Nanobody design against a DUF2764 family protein from a Bacillota bacterium

Target sequence: MRNYFYTVAALETVRLGEKAPISEEKFLQFAEDTMDAKDYQVLLKSRWGLTEPTGSPFADRILSWEKELRLELAKARILKLDFDRAPVLPDSDGNYSLQEQVRAVMALDSPLDAERFLDNLRWSFLENMGACHFFDLEALVVYYLKLQLALRQEKFREELGRESFEKAYAAVSENFNMTTL

Starting nanobody, numbered sequentially along the chain: QVKLEESGGGSVQTGGSLRLTCAASGRISGIRAMGWFRQAPGKEREFVSGINLEEGNAGYADSVKGRFTISRDNAKNTVDLQMNSLKPEDTAIYYCAARPPGSLGSGGDGLGYWGQGTQVTVSS

The predicted pose of the binder on its target:
Amino acid sequence: MRNYFYTVAALETVRLGEKAPISEEKFLQFAEDTMDAKDYQVLLKSRWGLTEPTGSPFADRILSWEKELRLELAKARILKLDFDRAPVLPDSDGNYSLQEQVRAVMALDSPLDAERFLDNLRWSFLENMGACHFFDLEALVVYYLKLQLALRQEKFREELGRESFEKAYAAVSENFNMTTL
Amino acid sequence: QVKLEESGGGSVQTGGSLRLTCAASGRISGIRAMGWFRQAPGKEREFVSGINLEEGNAGYADSVKGRFTISRDNAKNTVDLQMNSLKPEDTAIYYCAARPPGSLGSGGDGLGYWGQGTQVTVSS
Repeated sequence: MRNYFYTVAALETVRLGEKAPISEEKFLQFAEDTMDAKDYQVLLKSRWGLTEPTGSPFADRILSWEKELRLELAKARILKLDFDRAPVLPDSDGNYSLQEQVRAVMALDSPLDAERFLDNLRWSFLENMGACHFFDLEALVVYYLKLQLALRQEKFREELGRESFEKAYAAVSENFNMTTL
Repeated sequence: QVKLEESGGGSVQTGGSLRLTCAASGRISGIRAMGWFRQAPGKEREFVSGINLEEGNAGYADSVKGRFTISRDNAKNTVDLQMNSLKPEDTAIYYCAARPPGSLGSGGDGLGYWGQGTQVTVSS
């Protein structure tokens, strides 16, 4: 198992809701310079929203979990928007923990608050997945996915600062494809 | 400059225990992690264990999980490696390592700080 002590030790802690400590471009260049090439390819594929195999069962499990989250969100949105046109849903042994979280987010009045809730959920999942990974590839996968969340929230803050509140709110409210597909 | 000094090495029989200590001195502010590596004769240096000095989270190589415990004392700027259930395969020179502050994004090998090493010998 490849050890990445010096790669991990050089990285500043990412904190959700705070300015990201490094740009995506600088992080990826540093990772390319310090990681084994196969492991770097796994890292590159570890992106929210992708469903292609990464080459790591660990990263694949995280991305599969997020795919399940998006499916449960889509089901909930269909039911909320149009009962008369809702598809007949098959009986399933769906992920009941995610169903509870989706109900909580669907009760929020603000689309921005809903996006923050979902990023906190992703963050909490990453914390659990990475609990025993500190100086390995899995630690870097978790770091990169955390960095993506921090950069995403930074972009939201910048967009609100550039646009009037009414324009930013209207754009988000009219597009229920949150996180988002 | 950061200086790392290892202590606690020695010889034990299989099943024995040793405790290694690494003391950091010098310009140590901003060091976020410290760890242990080992090198047996004719082999490459390998990671043993590391600890995040701010959060306290620790990682271990698979070969030592459940047998070794890393801990920190931020007041003394020391990191200890408690080594239990020692095996002949654990025989090596053990090196303390630390990552210097502020070197991210410089594009090259970030030079880590290393101690001079301490010998651990586990006899059958």

All structures and binding changes described here are computed predictions, not laboratory measurements.

1. N52F is predicted to boost binding greatly. In CDR2 of the starting nanobody, Asn52 only grazes the target's Phe135. Phe52 settles against the target's Val8, on a helix, and Phe134 and Phe135, on a loop. The likely reason for the gain is that these nonpolar side chains are better covered by an aromatic ring than by a small polar amide. In CDR1, the binder's Arg32 also gives up its packing against target Glu12 and gains a hydrogen bond to target Thr13. This variant becomes the template.

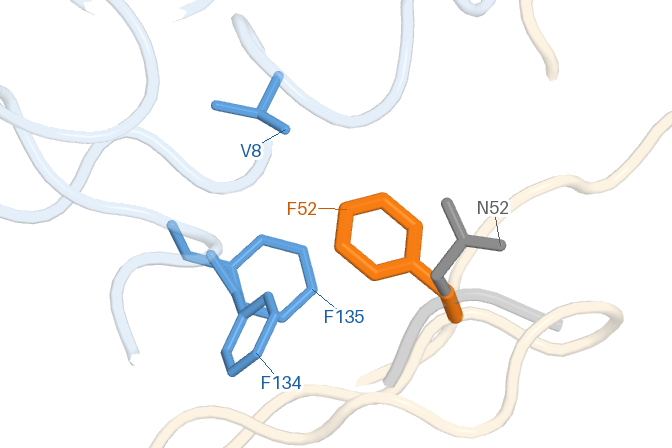
N52F beside target Val8, Phe134 and Phe135, with the old side chain in gray, the new one in orange and the target's residues in blue. Here and below, any dashes link polar atoms that lie close in one sampled model; only those that persist from model to model count as bonds in the text.

2. G50K is predicted to diminish binding sharply. The template's Gly50, in CDR2, lies just within reach of the target's Phe5 and Phe135. The lysine variant cannot be placed on the target with confidence, so its contacts are unknown. A long, charged side chain probably finds neither room nor a polar partner beside those rings. The template keeps Gly50.

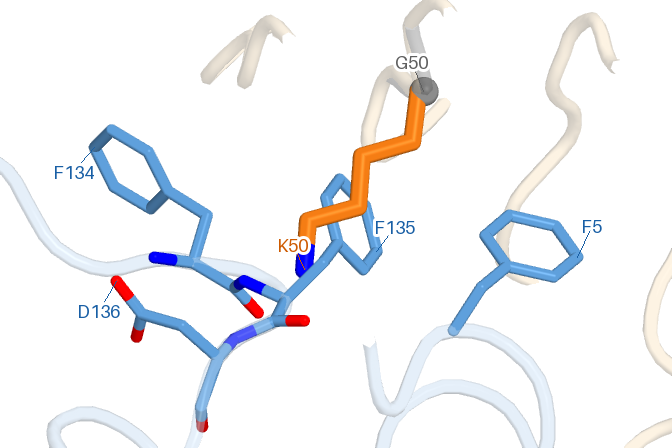
G50K near target Phe5, Phe134, Phe135 and Asp136, with the variant laid onto the earlier design's pose.

3. With A33L+G35A+P101S, predicted binding falls steeply, and no reliable complex emerges. In the template, Ala33 of CDR1 rests against the target's Phe5 and Phe135, Gly35 skims that same Phe5, and Pro101 of CDR3 brushes target Ala9 and Ala10. The CDR1 swaps add bulk where the fit may already be close, while serine relaxes a backbone that proline restrains. Any of these could be responsible, and none is kept.

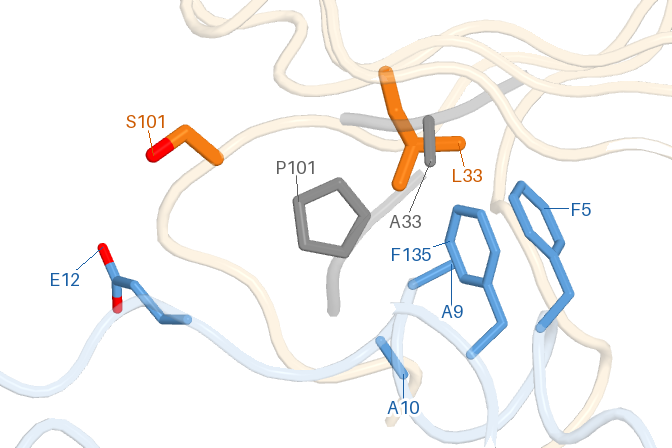
A33L and P101S with target Phe5, Ala9, Ala10, Glu12 and Phe135.

4. G59W+R99Y+P100M is also predicted to diminish binding greatly. The template's Arg99, in CDR3, lies along the target helix at Tyr6, Ala9 and Ala10 and donates a hydrogen bond to the Tyr6 backbone. The binder's Pro100 makes glancing contact with the same alanines, as its Gly59, in CDR2, does with target Phe134 and Phe135. The variant has no dependable pose. Rigid rings at 59 and 99 may be hard to accommodate, but their effects cannot be separated from the loss of proline. The template stands.

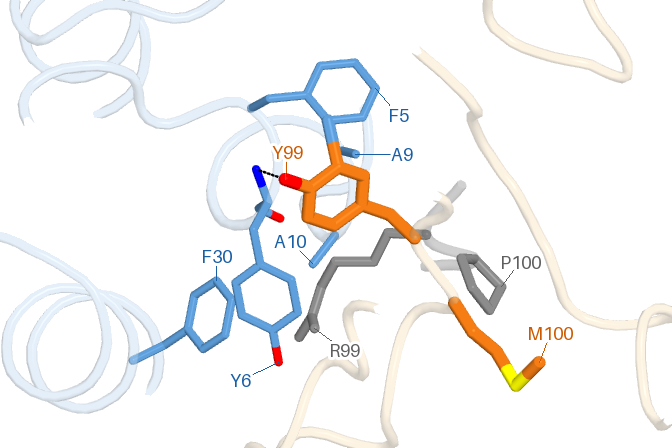
R99Y and P100M with target Phe5, Tyr6, Ala9, Ala10 and Phe30.

5. A large predicted loss of binding follows P101D+G102T+G112A. All three positions are in CDR3 and touch the target only lightly in the template: Pro101 at Ala9 and Ala10, Gly102 at Ala10, and Gly112 at Tyr6. The variant's placement is uncertain, and such faint contacts do not explain the drop. Aspartate may be poorly suited to the target's methyl groups, or replacing proline and glycine may reshape the loop. The swaps are dropped.

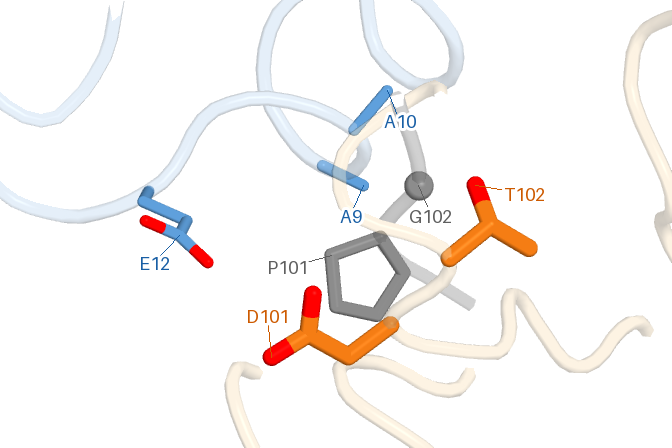
P101D and G102T with target Ala9, Ala10 and Glu12.

6. R32K+N57G+G59V is predicted to diminish binding severely, leaving no trustworthy pose. The template's Arg32 hydrogen bonds to the target's Thr13 and to the backbone of its Val8 and Leu11. Lysine keeps the charge but lacks the broad guanidinium group that can bridge several acceptors. In CDR2, Gly57 removes the side chain that leans on target Phe134, and Val59 adds a branched one close to Phe134 and Phe135. Each is a plausible cost, and the template is unchanged.

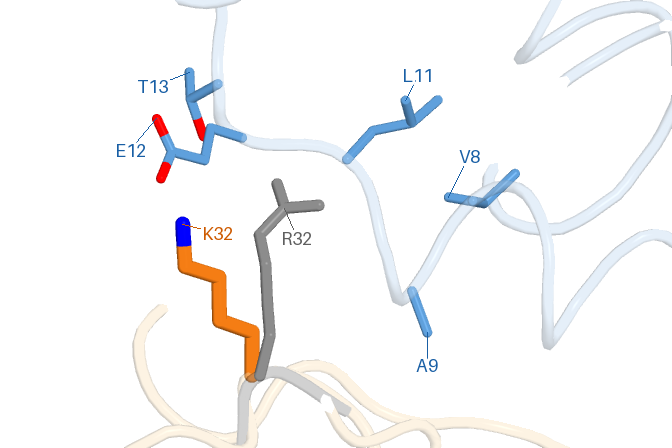
R32K near target Val8, Ala9, Leu11, Glu12 and Thr13, with the variant laid onto the earlier design's pose.

7. For R32W+P101I, the prediction is much weaker binding. Tryptophan is unlikely to reproduce the hydrogen bonds from the binder's Arg32 to target Val8, Leu11 and Thr13. Isoleucine replaces the compact Pro101 beside target Ala9 and Ala10. No convincing complex is available to show which matters more, and both positions have already featured in other losing combinations. Neither swap is retained.

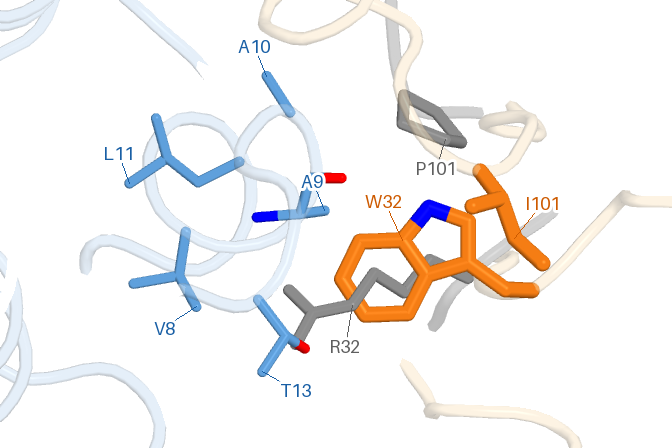
R32W and P101I with target Val8, Ala9, Ala10, Leu11 and Thr13.

8. N57F+G112Y is predicted to diminish binding substantially. In the template, Asn57 sits against the target's Phe134 and Gly112 just reaches its Tyr6. Both swaps put a ring near a target ring, yet the variant finds no well-defined position. Aromatic pairing needs space and a suitable angle, which one or both sites may lack. The template stays as it is.

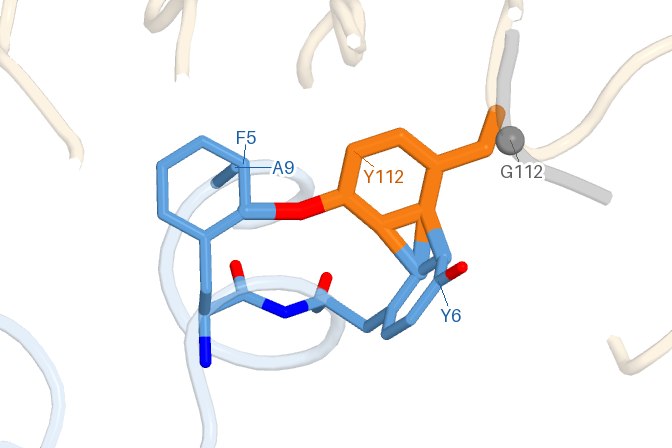
G112Y with target Phe5, Tyr6 and Ala9.

9. F52H is predicted to diminish binding, plainly but less drastically. The binder's His52 still lies against target Phe134 and Phe135 and adds a hydrogen bond to the Phe134 backbone, but it loses the contact that Phe52 makes with target Val8. The binder's Arg32 regains its packing against target Glu12. Taken with the asparagine result, this single swap suggests that nonpolar coverage of the whole patch is worth more than a hydrogen bond. Phe52 remains.

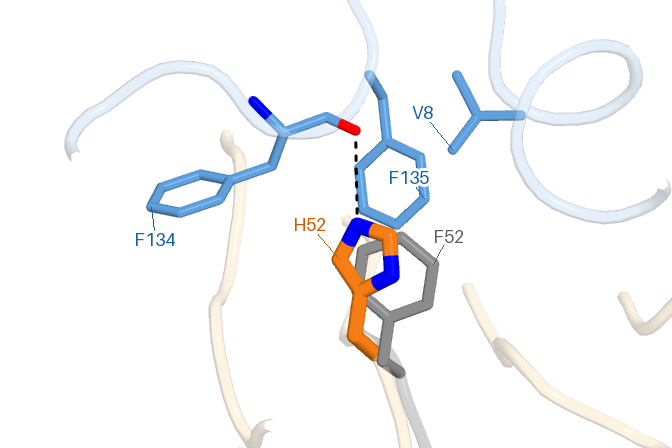
F52H with target Val8, Phe134 and Phe135.

10. R99V+S103V is predicted to boost binding. The binder's Val99 gives up arginine's hydrogen bond to the target's Tyr6 backbone, but keeps the packing against Tyr6, Ala9 and Ala10 and extends it to Phe5. Further along CDR3, Val103 meets target Ala10, whereas Ser103 had no persistent contact. Compact hydrophobic side chains seem to suit this largely nonpolar helix face, although the credit cannot be divided between them. The variant is the new template.

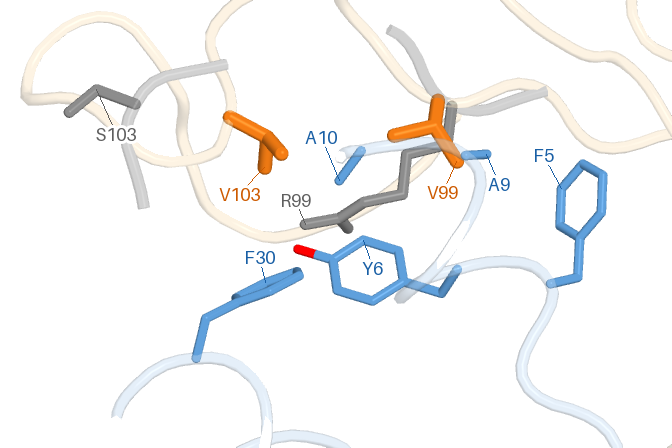
R99V and S103V with target Phe5, Tyr6, Ala9, Ala10 and Phe30.

11. Predicted binding improves with P100S+G108E. Neither of the replaced CDR3 residues holds a lasting contact in the current template. Ser100 only skims target Ala9 and Ala10, and Glu108 forms no stable contact either. The larger changes are in their neighbors: the binder's Pro101 now presses on target Ala10, its Gly102 forms a backbone-to-backbone hydrogen bond with that alanine, and the backbone of its Gly105 bonds to target Lys26. The binder's Val103 loses its contact with Ala10. The gain may therefore come indirectly, from a reseated loop. Both swaps pass into the template.

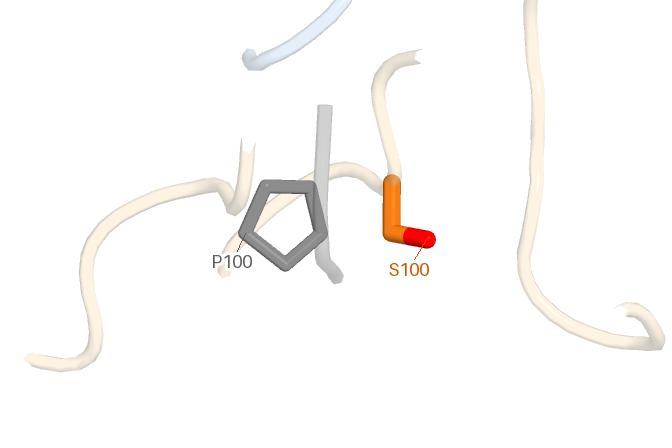
P100S, with no target residue close enough to be drawn.

12. A33L+V99Y is predicted to diminish binding heavily. The template's Ala33 fits against target Phe5 and Phe135, and its Val99 against target Phe5, Tyr6, Ala9 and Ala10. Both swaps enlarge side chains already in contact, and the variant cannot be positioned reliably. Leu33 and Tyr99 have each appeared in an earlier losing variant, which is consistent with crowding, though neither is tested alone. The template is retained.

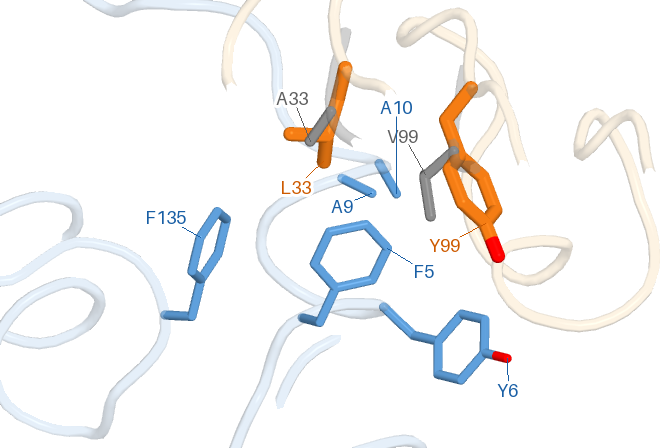
V99Y and A33L with target Phe5, Tyr6, Ala9, Ala10 and Phe135.

13. F52N+V99W brings a steep predicted decline in binding, again without a credible pose. Returning to Asn52 removes the ring that covers target Val8, Phe134 and Phe135, undoing a large gain. The starting nanobody does dock with Asn52, however, so Trp99 may add a penalty of its own. Its broad, rigid indole could fit poorly against the target helix, where valine and flexible arginine both find room. The swaps are discarded.

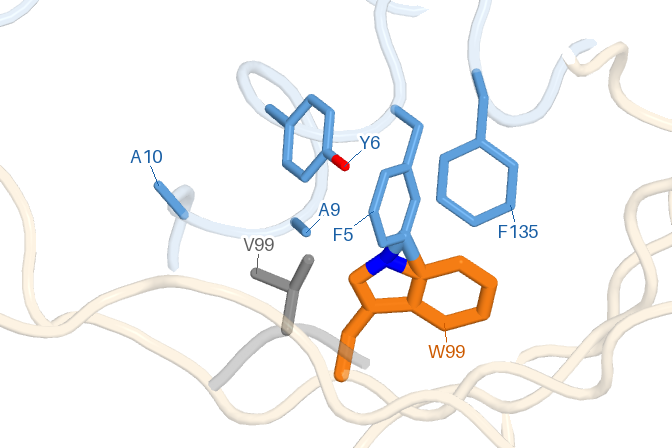
V99W with target Phe5, Tyr6, Ala9, Ala10 and Phe135.

14. A58Y+L111I is predicted to diminish binding by a wide margin. In CDR2, Ala58 just reaches target Phe134, and the much larger Tyr58 still only grazes Phe134 and Phe135. In CDR3, Ile111 sits more firmly on target Tyr6 than Leu111 does. The binder's Phe52, Pro101 and Leu104 gain contacts with target Ala9, Glu12 and Ala10, respectively. However, its Ala33 and framework Phe47 lose target Phe135, and Phe52 loses Phe134. The added contacts apparently cannot compensate for a looser hold on that aromatic loop. The template is unchanged.

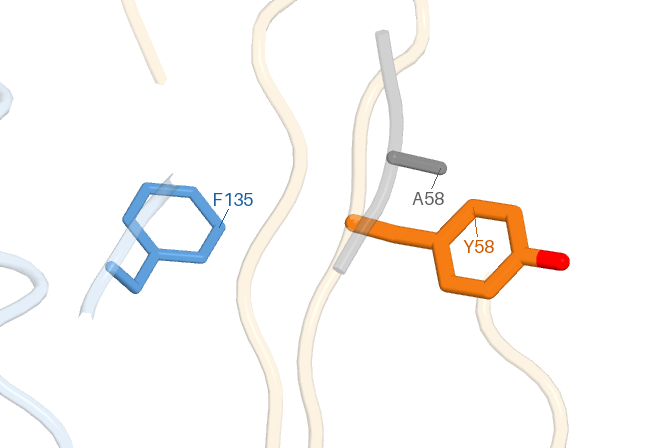
A58Y beside target Phe135.

15. L104Y+G105R+G112L, all in CDR3, is predicted to boost binding. The template's Leu104 contacts target Ile22 and Phe30. Tyr104 leaves Phe30 but lies against Ala10, Leu11 and Ile22, hydrogen bonds to the Ala10 backbone, and uses its own backbone to bond with target Glu12. Tyrosine's mix of ring and hydroxyl plausibly suits this junction of helix and loop. The binder's Arg105 trades glycine's backbone bond to target Lys26 for contact with Lys19, presumably through the aliphatic parts of these like-charged side chains. Leu112 turns glycine's faint touch on target Tyr6 into real packing, so that position can accept a side chain despite the earlier losses involving alanine and tyrosine. The swaps share the credit and enter the template together.

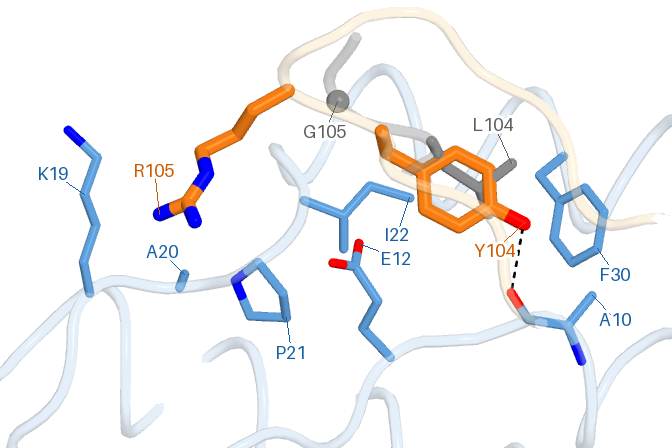
L104Y and G105R with target Ala10, Glu12, Lys19, Ala20, Pro21, Ile22 and Phe30.

16. With R32P+R105D, binding is predicted to diminish greatly. The binder's Pro32 cannot supply arginine's hydrogen bond to the target's Leu11 backbone and only brushes Ala9. Asp105 loses the contact with target Lys19 and finds no replacement, despite its complementary charge. The binder's Leu112 gains target Phe5, but its Ala33 loses Phe135, its Pro101 loses Ala10, and its Gly102 no longer bonds to the Ala10 backbone. The disturbance thus seems to spread well beyond the swapped sites. Both arginines stay in the template.

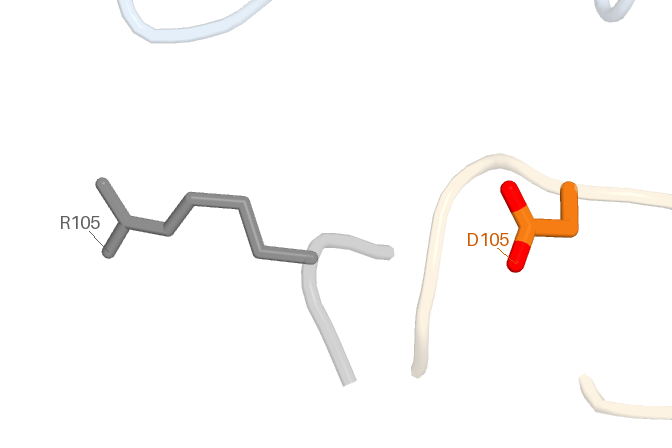
R105D, with the old binder laid onto the new pose and no target residue close enough to be drawn.

17. G59Y+G102M is predicted to diminish binding markedly. The binder's Tyr59 lies against target Phe5 and Phe135, where glycine only skimmed Phe134 and Phe135. Met102 keeps the backbone bond to target Ala10 and reaches Ile22 and Phe30. The nanobody as a whole shifts, however. Its Arg32 gains a hydrogen bond to the target's Ala9 backbone, and the backbones of its Gly35 and Trp36 bond to target Tyr6. Meanwhile, its Ala33 and Phe47 lose target Phe135, and its framework Phe37 loses Phe5. The added bulk probably displaces the binder from a more favorable seat, and neither swap is kept.

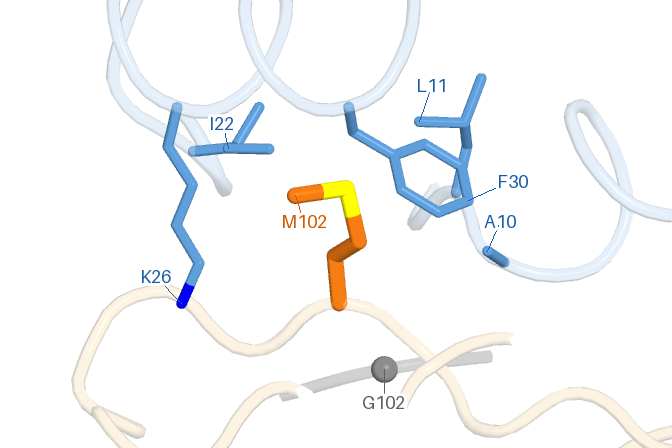
G102M with target Ala10, Leu11, Ile22, Lys26 and Phe30.

The best design is variant 15, which carries N52F+R99V+P100S+S103V+L104Y+G105R+G108E+G112L. It is predicted to bind far better than the starting nanobody, and its interface is modelled with confidence.

Final sequence: QVKLEESGGGSVQTGGSLRLTCAASGRISGIRAMGWFRQAPGKEREFVSGIFLEEGNAGYADSVKGRFTISRDNAKNTVDLQMNSLKPEDTAIYYCAAVSPGVYRSGEDGLLYWGQGTQVTVSS

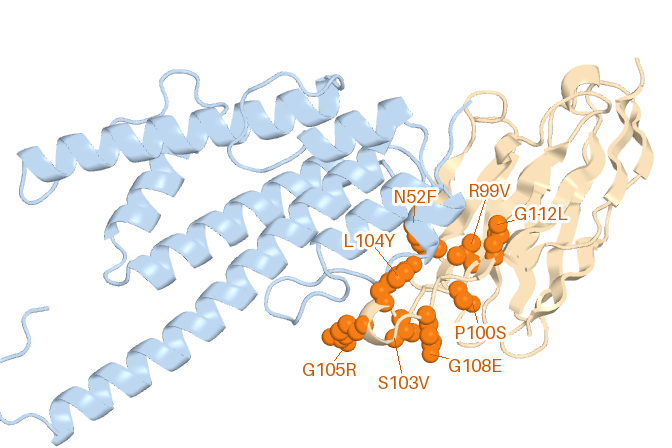
The final complex, with the target in pale blue, the binder in pale orange and the side chains that differ from the start as orange spheres.

The predictions favor a binder that closely covers the target's nonpolar helix face, from Phe5 to Ala10, together with the Phe134 and Phe135 loop. The clearest preference is for phenylalanine at binder position 52, which outperforms asparagine and histidine in single swaps. Around it, the binder's Ala33 and framework Phe37 and Phe47 enclose target Phe5, with Ala33 and Phe47 also holding Phe135 and Asn57 resting on Phe134. In CDR3, the favored combination has compact Val99 and Pro101 against the helix and aliphatic Leu112 on target Tyr6.

Hydrogen bonds complete the modelled site. The binder's Arg32 reaches the target's Leu11 backbone, Gly102 and Tyr104 reach the Ala10 backbone, and the backbone of Gly110 bonds to Tyr6. Tyr104 also supplies a ring for target Leu11 and Ile22, while Arg105 extends to Lys19.

The predictions disfavor lysine at binder position 50. They also argue against enlarging Ala33 or Gly59, placing an aromatic ring at 99, or replacing Arg32, Pro101 or Gly102, though that evidence comes only from combined swaps. New contacts are not expected to help when they cost the hold on target Phe135, which loosens in every heavily losing variant that still has a readable pose.